# Designing a minibinder against an Enemella evansiae RES domain-containing protein

The surface covered by the binder consisted of a largely hydrophobic helix with acidic residues toward one end, and the strands beside it. The target was a RES domain-containing protein from Enemella evansiae, and the binder was a helical miniprotein of 66 residues.

Target sequence: MTSKAPAAPPEPLRRSDSDVVAWQQPLVRIFKTSGAHALPWNELRSFGPLSLCRWDPMPEPAREYPQHGVMYAASTLATALAEVGQATRTIDIHTGQPAYLIWQPTRPLRLLDLTGRWLIRHQAATALMHGERATCRAWARAIHGQWPDLDGILTNSTMTNDHAVTLFNPARDSFPARPTRTGRLDLPILTALIDAISTEIGYSVPRVPPI

Starting binder: QKSRFKLVLEALWNLLQQHPEDDINDDDVQKLIQYVKKELKSIGSSKRKEVLKKLIRALEKYIEQQ

This is the structural model for those sequences.
């Protein structure tokens, strides 16, 4: 049971002050603007765990857990796009009329840094972040359960290796009244940027003639 | 080490992040167009050139629609 990605974290978990980082840099999400069940842009999802979501902190089985809100965010647009398109390696700019969303937290977020040495000190390695999603969710549950006041975790994207942030419920007071910027992915400027990003990360983008 | 192509992409992304208004300033878009045209001359990849030419057309169209 000394796997670099243990199926269950060793408990109790331990941390030092240097394992928690302050994050106030801009965050990026891709979201669908059409569809029956869109949440407000600043609302964390409380239903879960979802099988495709790597860091959902909810216990099994899937249901509404008001204390276990979660939101996934990226540090760059490229990472946000790579995460939503990873199953097909295709950036779909049509389904659900997707848009990007940028905001800056109104205060420093307290994030457990999984990109540093904390995982190694708990008999794991950064390869955990590339492992099975259910294993990652077991770690998210343990982190959230033991330190319910943390704003979330800092990870690396499995697709770009850029920083990614998973927000937990305490972060819900960190949203500004309005996002810094939002825009549809099918606008010509964004489509051109997405074409360029996809060239860098090896994804495909379906062609959409401008209207 | 960052390529010229990646620096162009970062410049566009930084412009989008630095302008919290609904519209990007026309002068800033014009500066970006000139920067991309300058960098286009030094890009060797035909795929990257096509992507940057598309970016220039999109930026020019953005100004026209203001």
């Amino acid at each position: 049971m000394t796997s670099k990605a243990p199926a269950a974290p060793p408990e109790p978990l331990r941390r030092s002050d240097s394992d928690v980082v302050a994050w106030q840099q801009p965050l990026v999400r891709i979201f669908k603007t059409s569809g029956a069940h869109a949440l407000p842009w600043n609302e964390l999802r409380s239903f879960g765990p979802l099988s495709l979501c790597r860091w959902d902190p909810m216990p099994e089985p899937a249901r509404e857990y008001p204390q276990h809100g979660v939101m996934y965010a990226a540090s760059t647009l490229a990472t946000a796009l790579a995460e939503v398109g990873q199953a097909t390696r295709t950036i779909d700019i049509h389904t659900g009329q997707p848009a990007y969303l940028i905001w800056q937290p109104t205060r420093p977020l307290r994030l457990l840094d999984l990109t540093g040495r904390w995982l190694i000190r708990h008999q794991a390695a950064t390869a955990l972040m590339h492992g099975e999603r259910a294993t990652c969710r077991a770690w998210a549950r343990a982190i959230h359960g033991q330190w319910p006041d943390l704003d979330g975790i800092l990870t690396n994207s499995t697709m770009t290796n850029d920083h990614a942030v998973t927000l937990f419920n305490p972060a819900r007071d960190s949203f500004p009244a309005r996002p810094t910027r939002t825009g549809r992915l099918d606008l010509p400027i964004l489509t051109a940027l997405i074409d360029a990003i996809s060239t860098e990360i090896g994804y495909s983008v379906p062609r959409v003639p401008p209207i | 080490q960052k390529s010229r192509f990646k620096l162009v992409l970062e410049a566009l992304w930084n412009l989008l992040q630095q302008h919290p208004e609904d519209d990007i300033n026309d002068d800033d878009v014009q500066k970006l167009i000139q920067y991309v045209k300058k960098e286009l001359k030094s890009i060797g990849s035909s795929k990257r050139k096509e992507v940057l030419k598309k970016l220039i057309r999109a930026l020019e169209k953005y100004i026209e629609q203001q």

The binder's first and third helices lay along the target helix from P188 to E200. Binder W13 reached target V28, L77 and I102, while the loop after the first helix met target R181. Substitutions were always in the binder, and every residue numbered above 66 belongs to the target.

All structures and effects on binding described here were computed, and none was tested by experiment. Each variant was built from the current lead and compared with it.

## L9F/Q17V/P20F

Binder L9 rested against target A196. Q17 only grazed target P26, I102 and T180, and P20 brushed T180 and R181. The variant ranked worse, and the starting design remained the current lead. No reliable binding arrangement emerged. Phenylalanine may have crowded the target helix at position 9, but any of the substitutions could have been responsible.

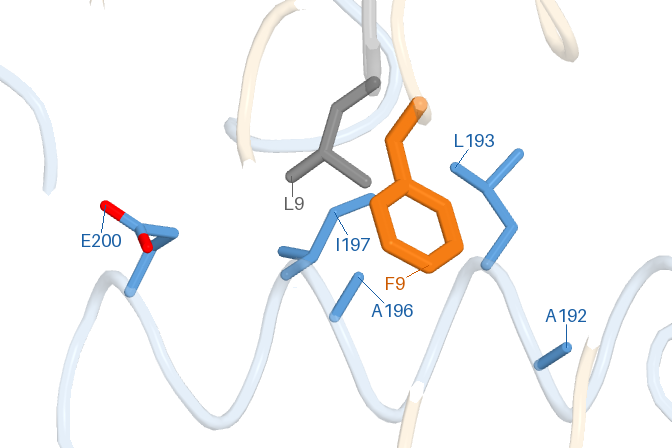
L9F beside target L193, A196 and I197, with the old side chain gray, the new one orange and target residues blue, as in the other close-ups. These views use one predicted model apiece and draw its polar contacts as dashes; the discussion ignores those that don't recur across predictions.

## F5Y

Binder F5, early in the first helix, lay against target A196 and E200. Predicted affinity was higher with tyrosine, and this variant became the current lead. Y5 still touched A196 and formed a hydrogen bond to its backbone. The added hydroxyl probably supplied a useful polar contact while preserving the ring's fit.

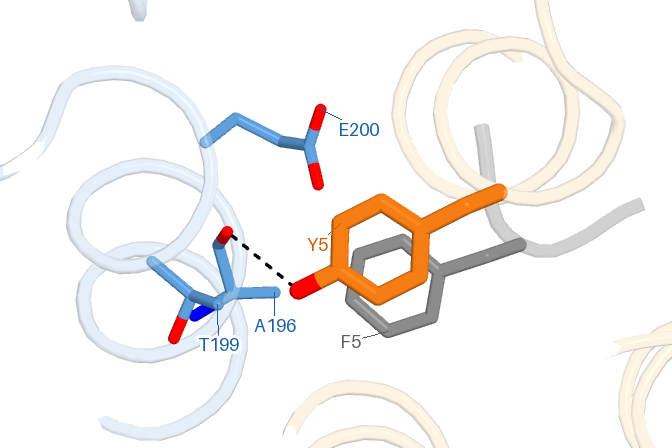
F5Y with target A196, T199 and E200.

## L12A/V51L/Y62W

Binder L12 contacted target I189 and L193. In the third helix, V51 met D195 and A196, and Y62 covered I189. The combination was superior by the score, and all three substitutions were carried forward.

L51 extended to T199, A12 scarcely reached L193, and W62 stayed on I189. Binder A58 gained contact with I189, while Y5 lost its interactions with A196 and K47 left T199. Leucine's longer reach was a plausible benefit, though it was not tested alone.

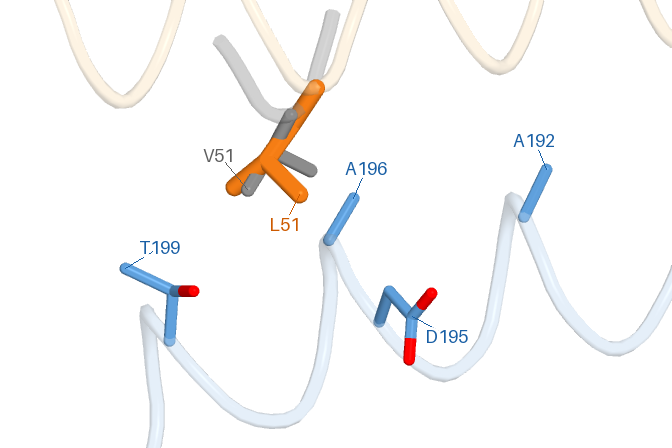
V51L with target D195, A196 and T199.

## Y5W/P20H/E21Q

Binder Y5 now lay against target E200. In the loop, P20 touched T180, and E21 had no consistent partner. Predicted binding was much weaker, so the variant was dropped.

W5 contacted A196 and hydrogen-bonded to E200, H20 bonded to the T180 backbone, Q21 met R181, and binder K47 regained T199. These added contacts did not explain the decline.

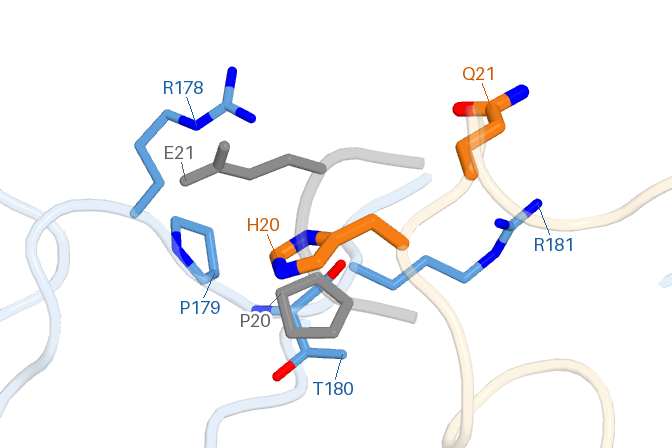
P20H/E21Q with target P179, T180 and R181.

## Q17V

Binder Q17, near the end of the first helix, rested on target I102. With valine there, the design ranked far worse and was not kept. V17 retained I102 and also touched R181, so lost packing was not the evident cause. Removing the polar amide, or placing a beta-branched residue in a helix, may have been costly.

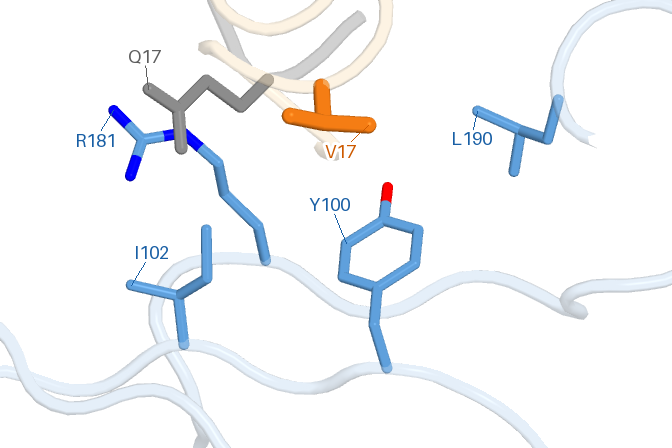
Q17V near target I102 and R181, with the old binder laid onto the new pose.

## E21Q/R48W/W62Y

Binder E21 lacked a stable contact, R48 formed a salt bridge with target E200, and W62 covered I189. Predicted affinity was much lower, leaving the current lead unchanged.

W48 spread over A196, T199 and E200, Q21 grazed R181, and Y62 kept I189. Tryptophan could not replace arginine's charge pairing, a likely cost, although the other substitutions clouded the comparison.

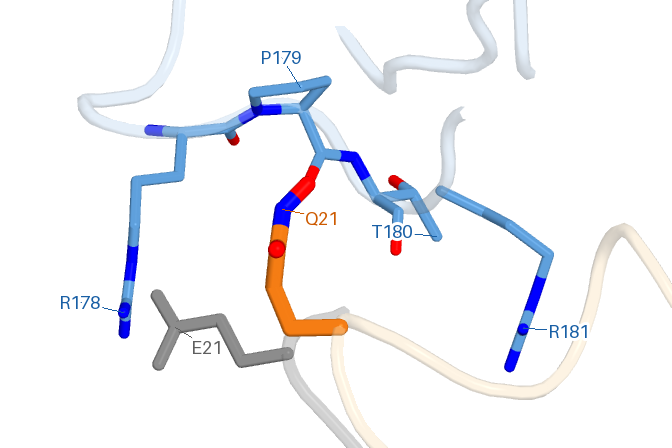
E21Q with target T180 and R181.

## L51F/K54H/A58W

These binder positions lined the third helix. L51 contacted target D195, A196 and T199, and A58 sat against P188 and I189. K54 touched A192 and formed a salt bridge with D195, close to the likewise positive R207.

The variant was far inferior by the score and was discarded. Its placement on the target was uncertain. Larger rings may have held the helices apart, and histidine would probably have weakened the pairing with D195.

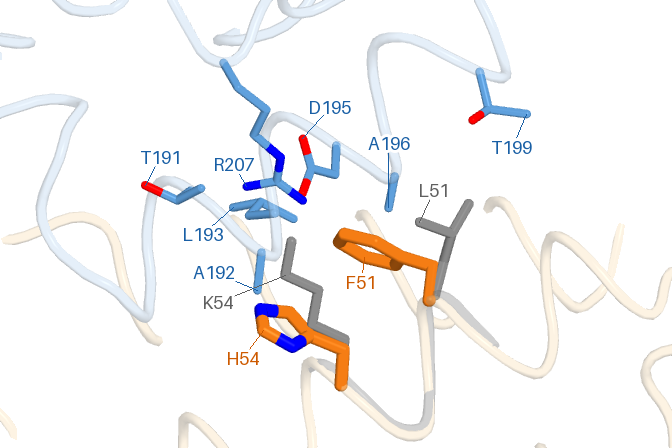
L51F/K54H near target A192, D195 and A196, with the variant laid onto the earlier design's pose.

## L9D/R48N/K54Y

Binder L9 lay against target L193 and A196, while R48 and K54 paired with E200 and D195, respectively. The result was much weaker predicted binding, and the current lead stood.

The binder adopted a different pose. D9 met T76 and L77 and hydrogen-bonded to the L77 backbone, Y54 lay on A196 and T199, and N48 had no lasting partner. Putting a charge at a hydrophobic contact while removing the salt bridges probably undermined the original arrangement.

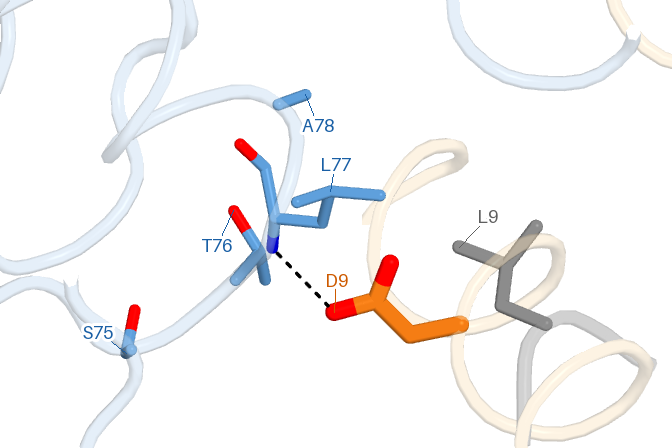
L9D near target T76 and L77, with the old binder laid onto the new pose.

## W62Y

Binder W62, late in the third helix, rested on target I189. Restoring tyrosine gave a design that ranked better and became the current lead. Y62 touched the same residue, so the contacts offered no clear explanation. The result suggested that Y62W had not driven the earlier gain from L12A/V51L/Y62W.

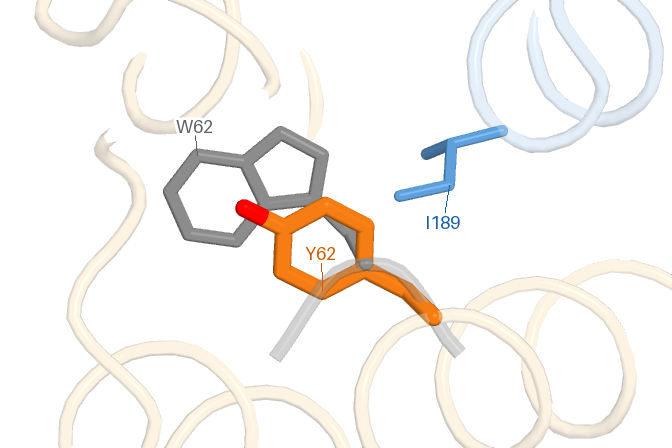
W62Y with target I189.

## Q17L

Binder Q17 contacted target I102 and now made a backbone hydrogen bond with R181. Leucine gave much lower predicted affinity and was not retained.

L17 kept I102, but its bond with R181 disappeared and binder H19 gained one. Because leucine suits helices, valine's branching could not account for both results. Loss of the polar amide was the more consistent inference.

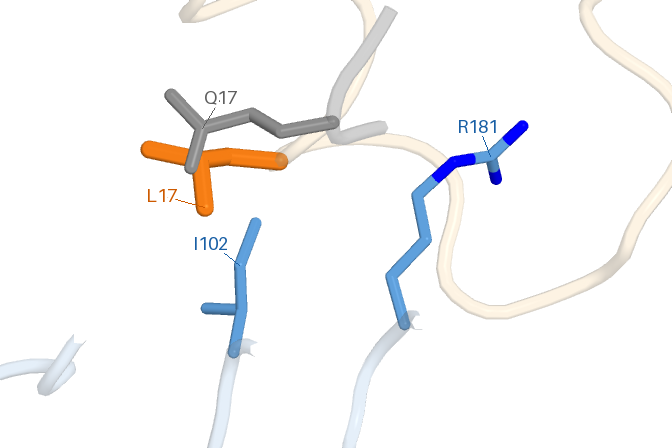
Q17L with target I102 and R181.

## A12L/E21I/D27E

Binder A12 touched target L193, E21 lay against L187, and D27, in the second helix, had no regular target contact. Predicted binding was stronger, and this variant took over as the current lead.

I21 reached both L187 and I189, L12 stayed on L193, and E27 remained off the interface. Binder H19 gained a backbone hydrogen bond with R181, while L16 and L59 lost I189. Isoleucine plausibly suited its hydrophobic neighbors better than glutamate had, but its contribution was not isolated.

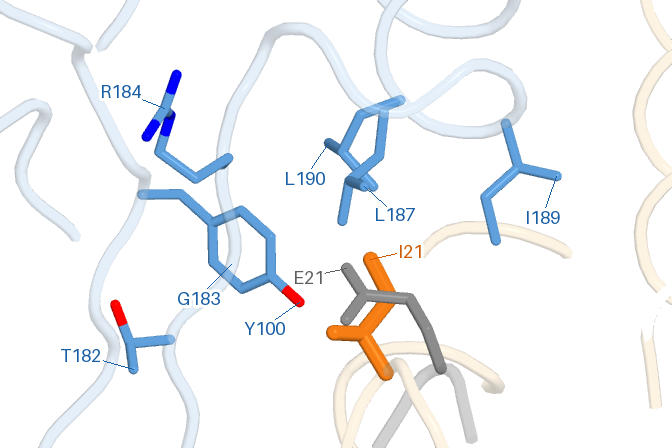
E21I with target L187, I189 and L190.

## Q17V/I21G/R48Y

Binder Q17 met target I102 and R181, I21 covered L187 and I189, and R48 paired with E200. This combination ranked far worse and was set aside. No convincing complex was obtained. Q17V had already been costly alone, and the other changes removed a hydrophobic side chain and a positive charge, perhaps compounding the loss.

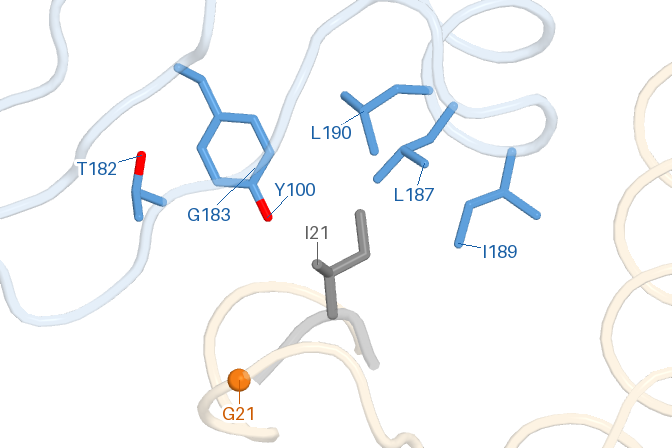
I21G near target L187 and I189, with the variant laid onto the earlier design's pose.

## Q17M

Binder Q17 touched target I102 and shared a backbone hydrogen bond with R181. The methionine variant was far inferior by the score, so glutamine stayed.

M17 preserved both interactions. Elsewhere, binder L12 and L16 gained I189, I21 and A58 lost it, and L51 lost A196. Keeping the backbone bond was therefore insufficient. Valine, leucine and methionine all lacked glutamine's amide, suggesting a role for it that the contacts did not reveal.

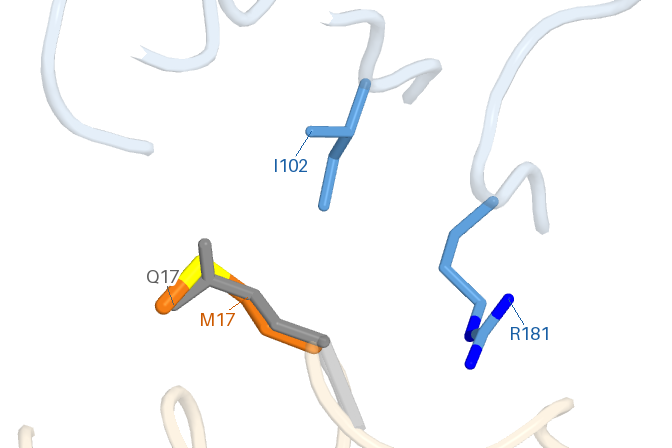
Q17M with target I102 and R181.

## L16E/H19D/L55Q

Binder L16 rested on target L190, H19 made a backbone hydrogen bond with R181, and L55 covered A192. Predicted affinity fell sharply, and none of the substitutions was kept. The binder could not be placed reliably. Replacing interface leucines with charged or polar groups probably sacrificed hydrophobic burial, although H19D could also have contributed.

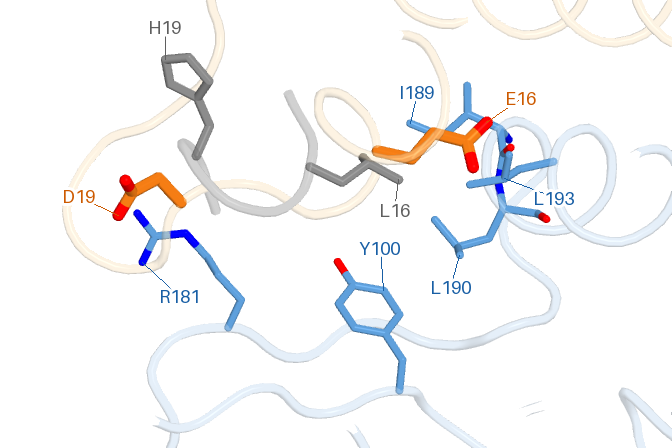
L16E/H19D near target R181 and L190, with the variant laid onto the earlier design's pose.

## Y5W

Binder Y5 lay against target E200. Tryptophan made predicted binding much weaker, and the current lead was retained.

W5 again touched A196 and hydrogen-bonded to E200. Farther away, binder L16 and L59 gained I189 while I21 and A58 lost it. The larger ring may have shifted the binder's seating, and it could also have explained the decline with Y5W/P20H/E21Q.

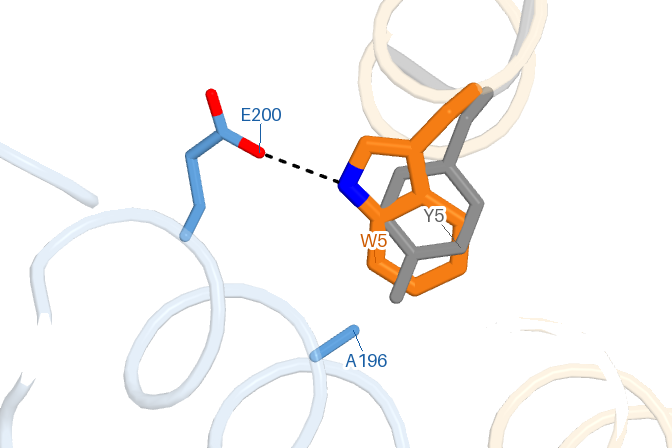
Y5W with target A196 and E200.

## R48Y

Binder R48 formed a salt bridge with target E200. With tyrosine in its place, the variant ranked far worse and was rejected. The model gave no dependable pose. This single substitution supported the inference that the charge pair helped position the third helix, consistent with the poor results of the combinations that had removed R48.

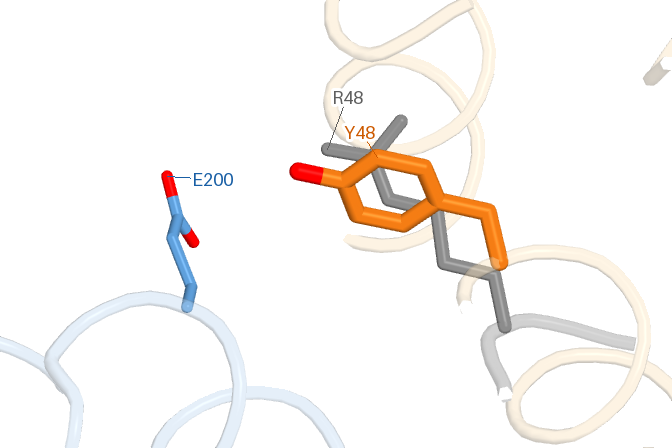
R48Y with target E200.

## L9A/I24L/L59M

Binder L9 contacted target L193 and A196, while I24 in the loop and L59 in the third helix only brushed I189. Predicted affinity was far lower, and the current lead remained. The binding arrangement was unresolved. Shortening L9 may have left a gap against the target helix, though the other changes could have disturbed the binder's own packing.

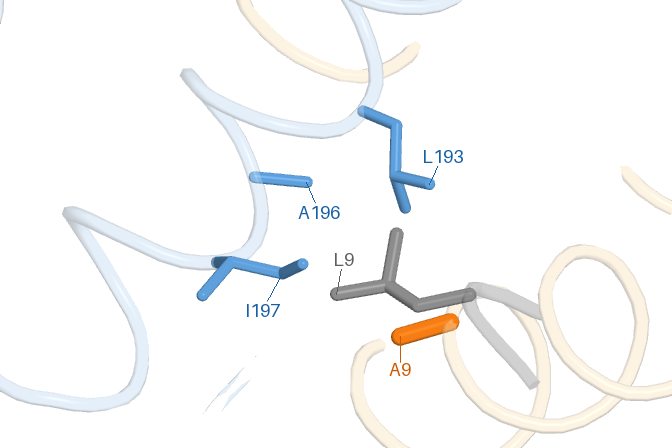
L9A with target L193, A196 and I197.

## Y5F/Q17E/L59F

Binder Y5 touched target E200, Q17 met I102 and R181, and L59 grazed I189. The variant proved far inferior by the score and was not adopted. It yielded no trustworthy pose. Y5F reversed an earlier gain and Q17E replaced the neutral amide with a charge, so either could have mattered, as could the bulk of F59.

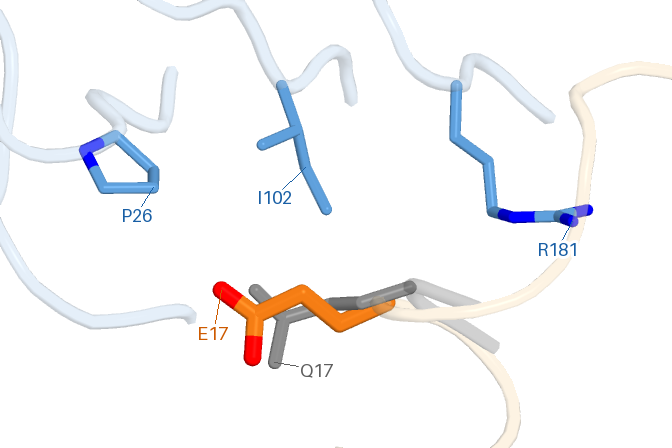
Q17E with target P26, I102 and R181.

## The resulting design

The best design overall came from the A12L/E21I/D27E variant and differed from the start by F5Y/E21I/D27E/V51L. It ranked far better than the starting binder, and its interface was predicted with confidence.

Final binder: QKSRYKLVLEALWNLLQQHPIDDINDEDVQKLIQYVKKELKSIGSSKRKELLKKLIRALEKYIEQQ

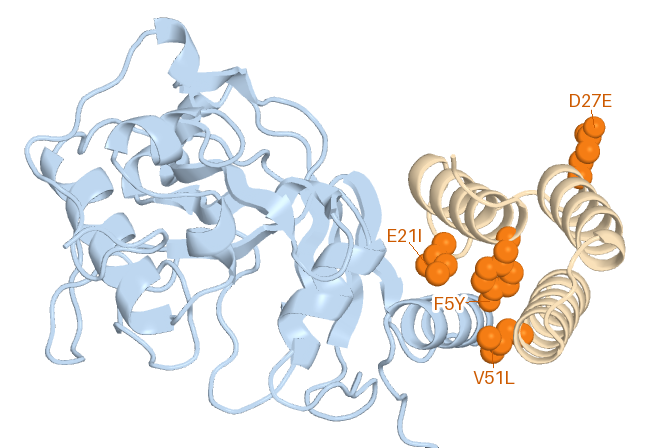
The whole final complex, with the target pale blue, the binder pale orange and side chains that differ from the start as orange spheres.

## What the target wants from a binder

The predictions favored hydrophobic side chains of moderate size along the target helix. Binder L9, L12, L16, L51 and L55 covered the stretch from target L190 to T199, while I21, A58 and Y62 gathered around L187, P188 and I189. Binder W13 spanned target V28, L77, Y100, I102 and L193. W13 was never varied, and the aliphatic positions changed only in combinations, so their individual requirements remained uncertain.

Single substitutions gave the clearest preferences. The models favored arginine at binder position 48 opposite target E200, and glutamine at 17 beside I102, where the binder's helix end and loop made backbone hydrogen bonds with R181. Tyrosine was preferred over phenylalanine and tryptophan at 5, and over tryptophan at 62.

The predictions argued against hydrophobic replacements at 17, loss of the charge pair at 48, and, less directly, polar groups or larger rings on the hydrophobic face. Added contacts alone did not reliably signal stronger predicted binding.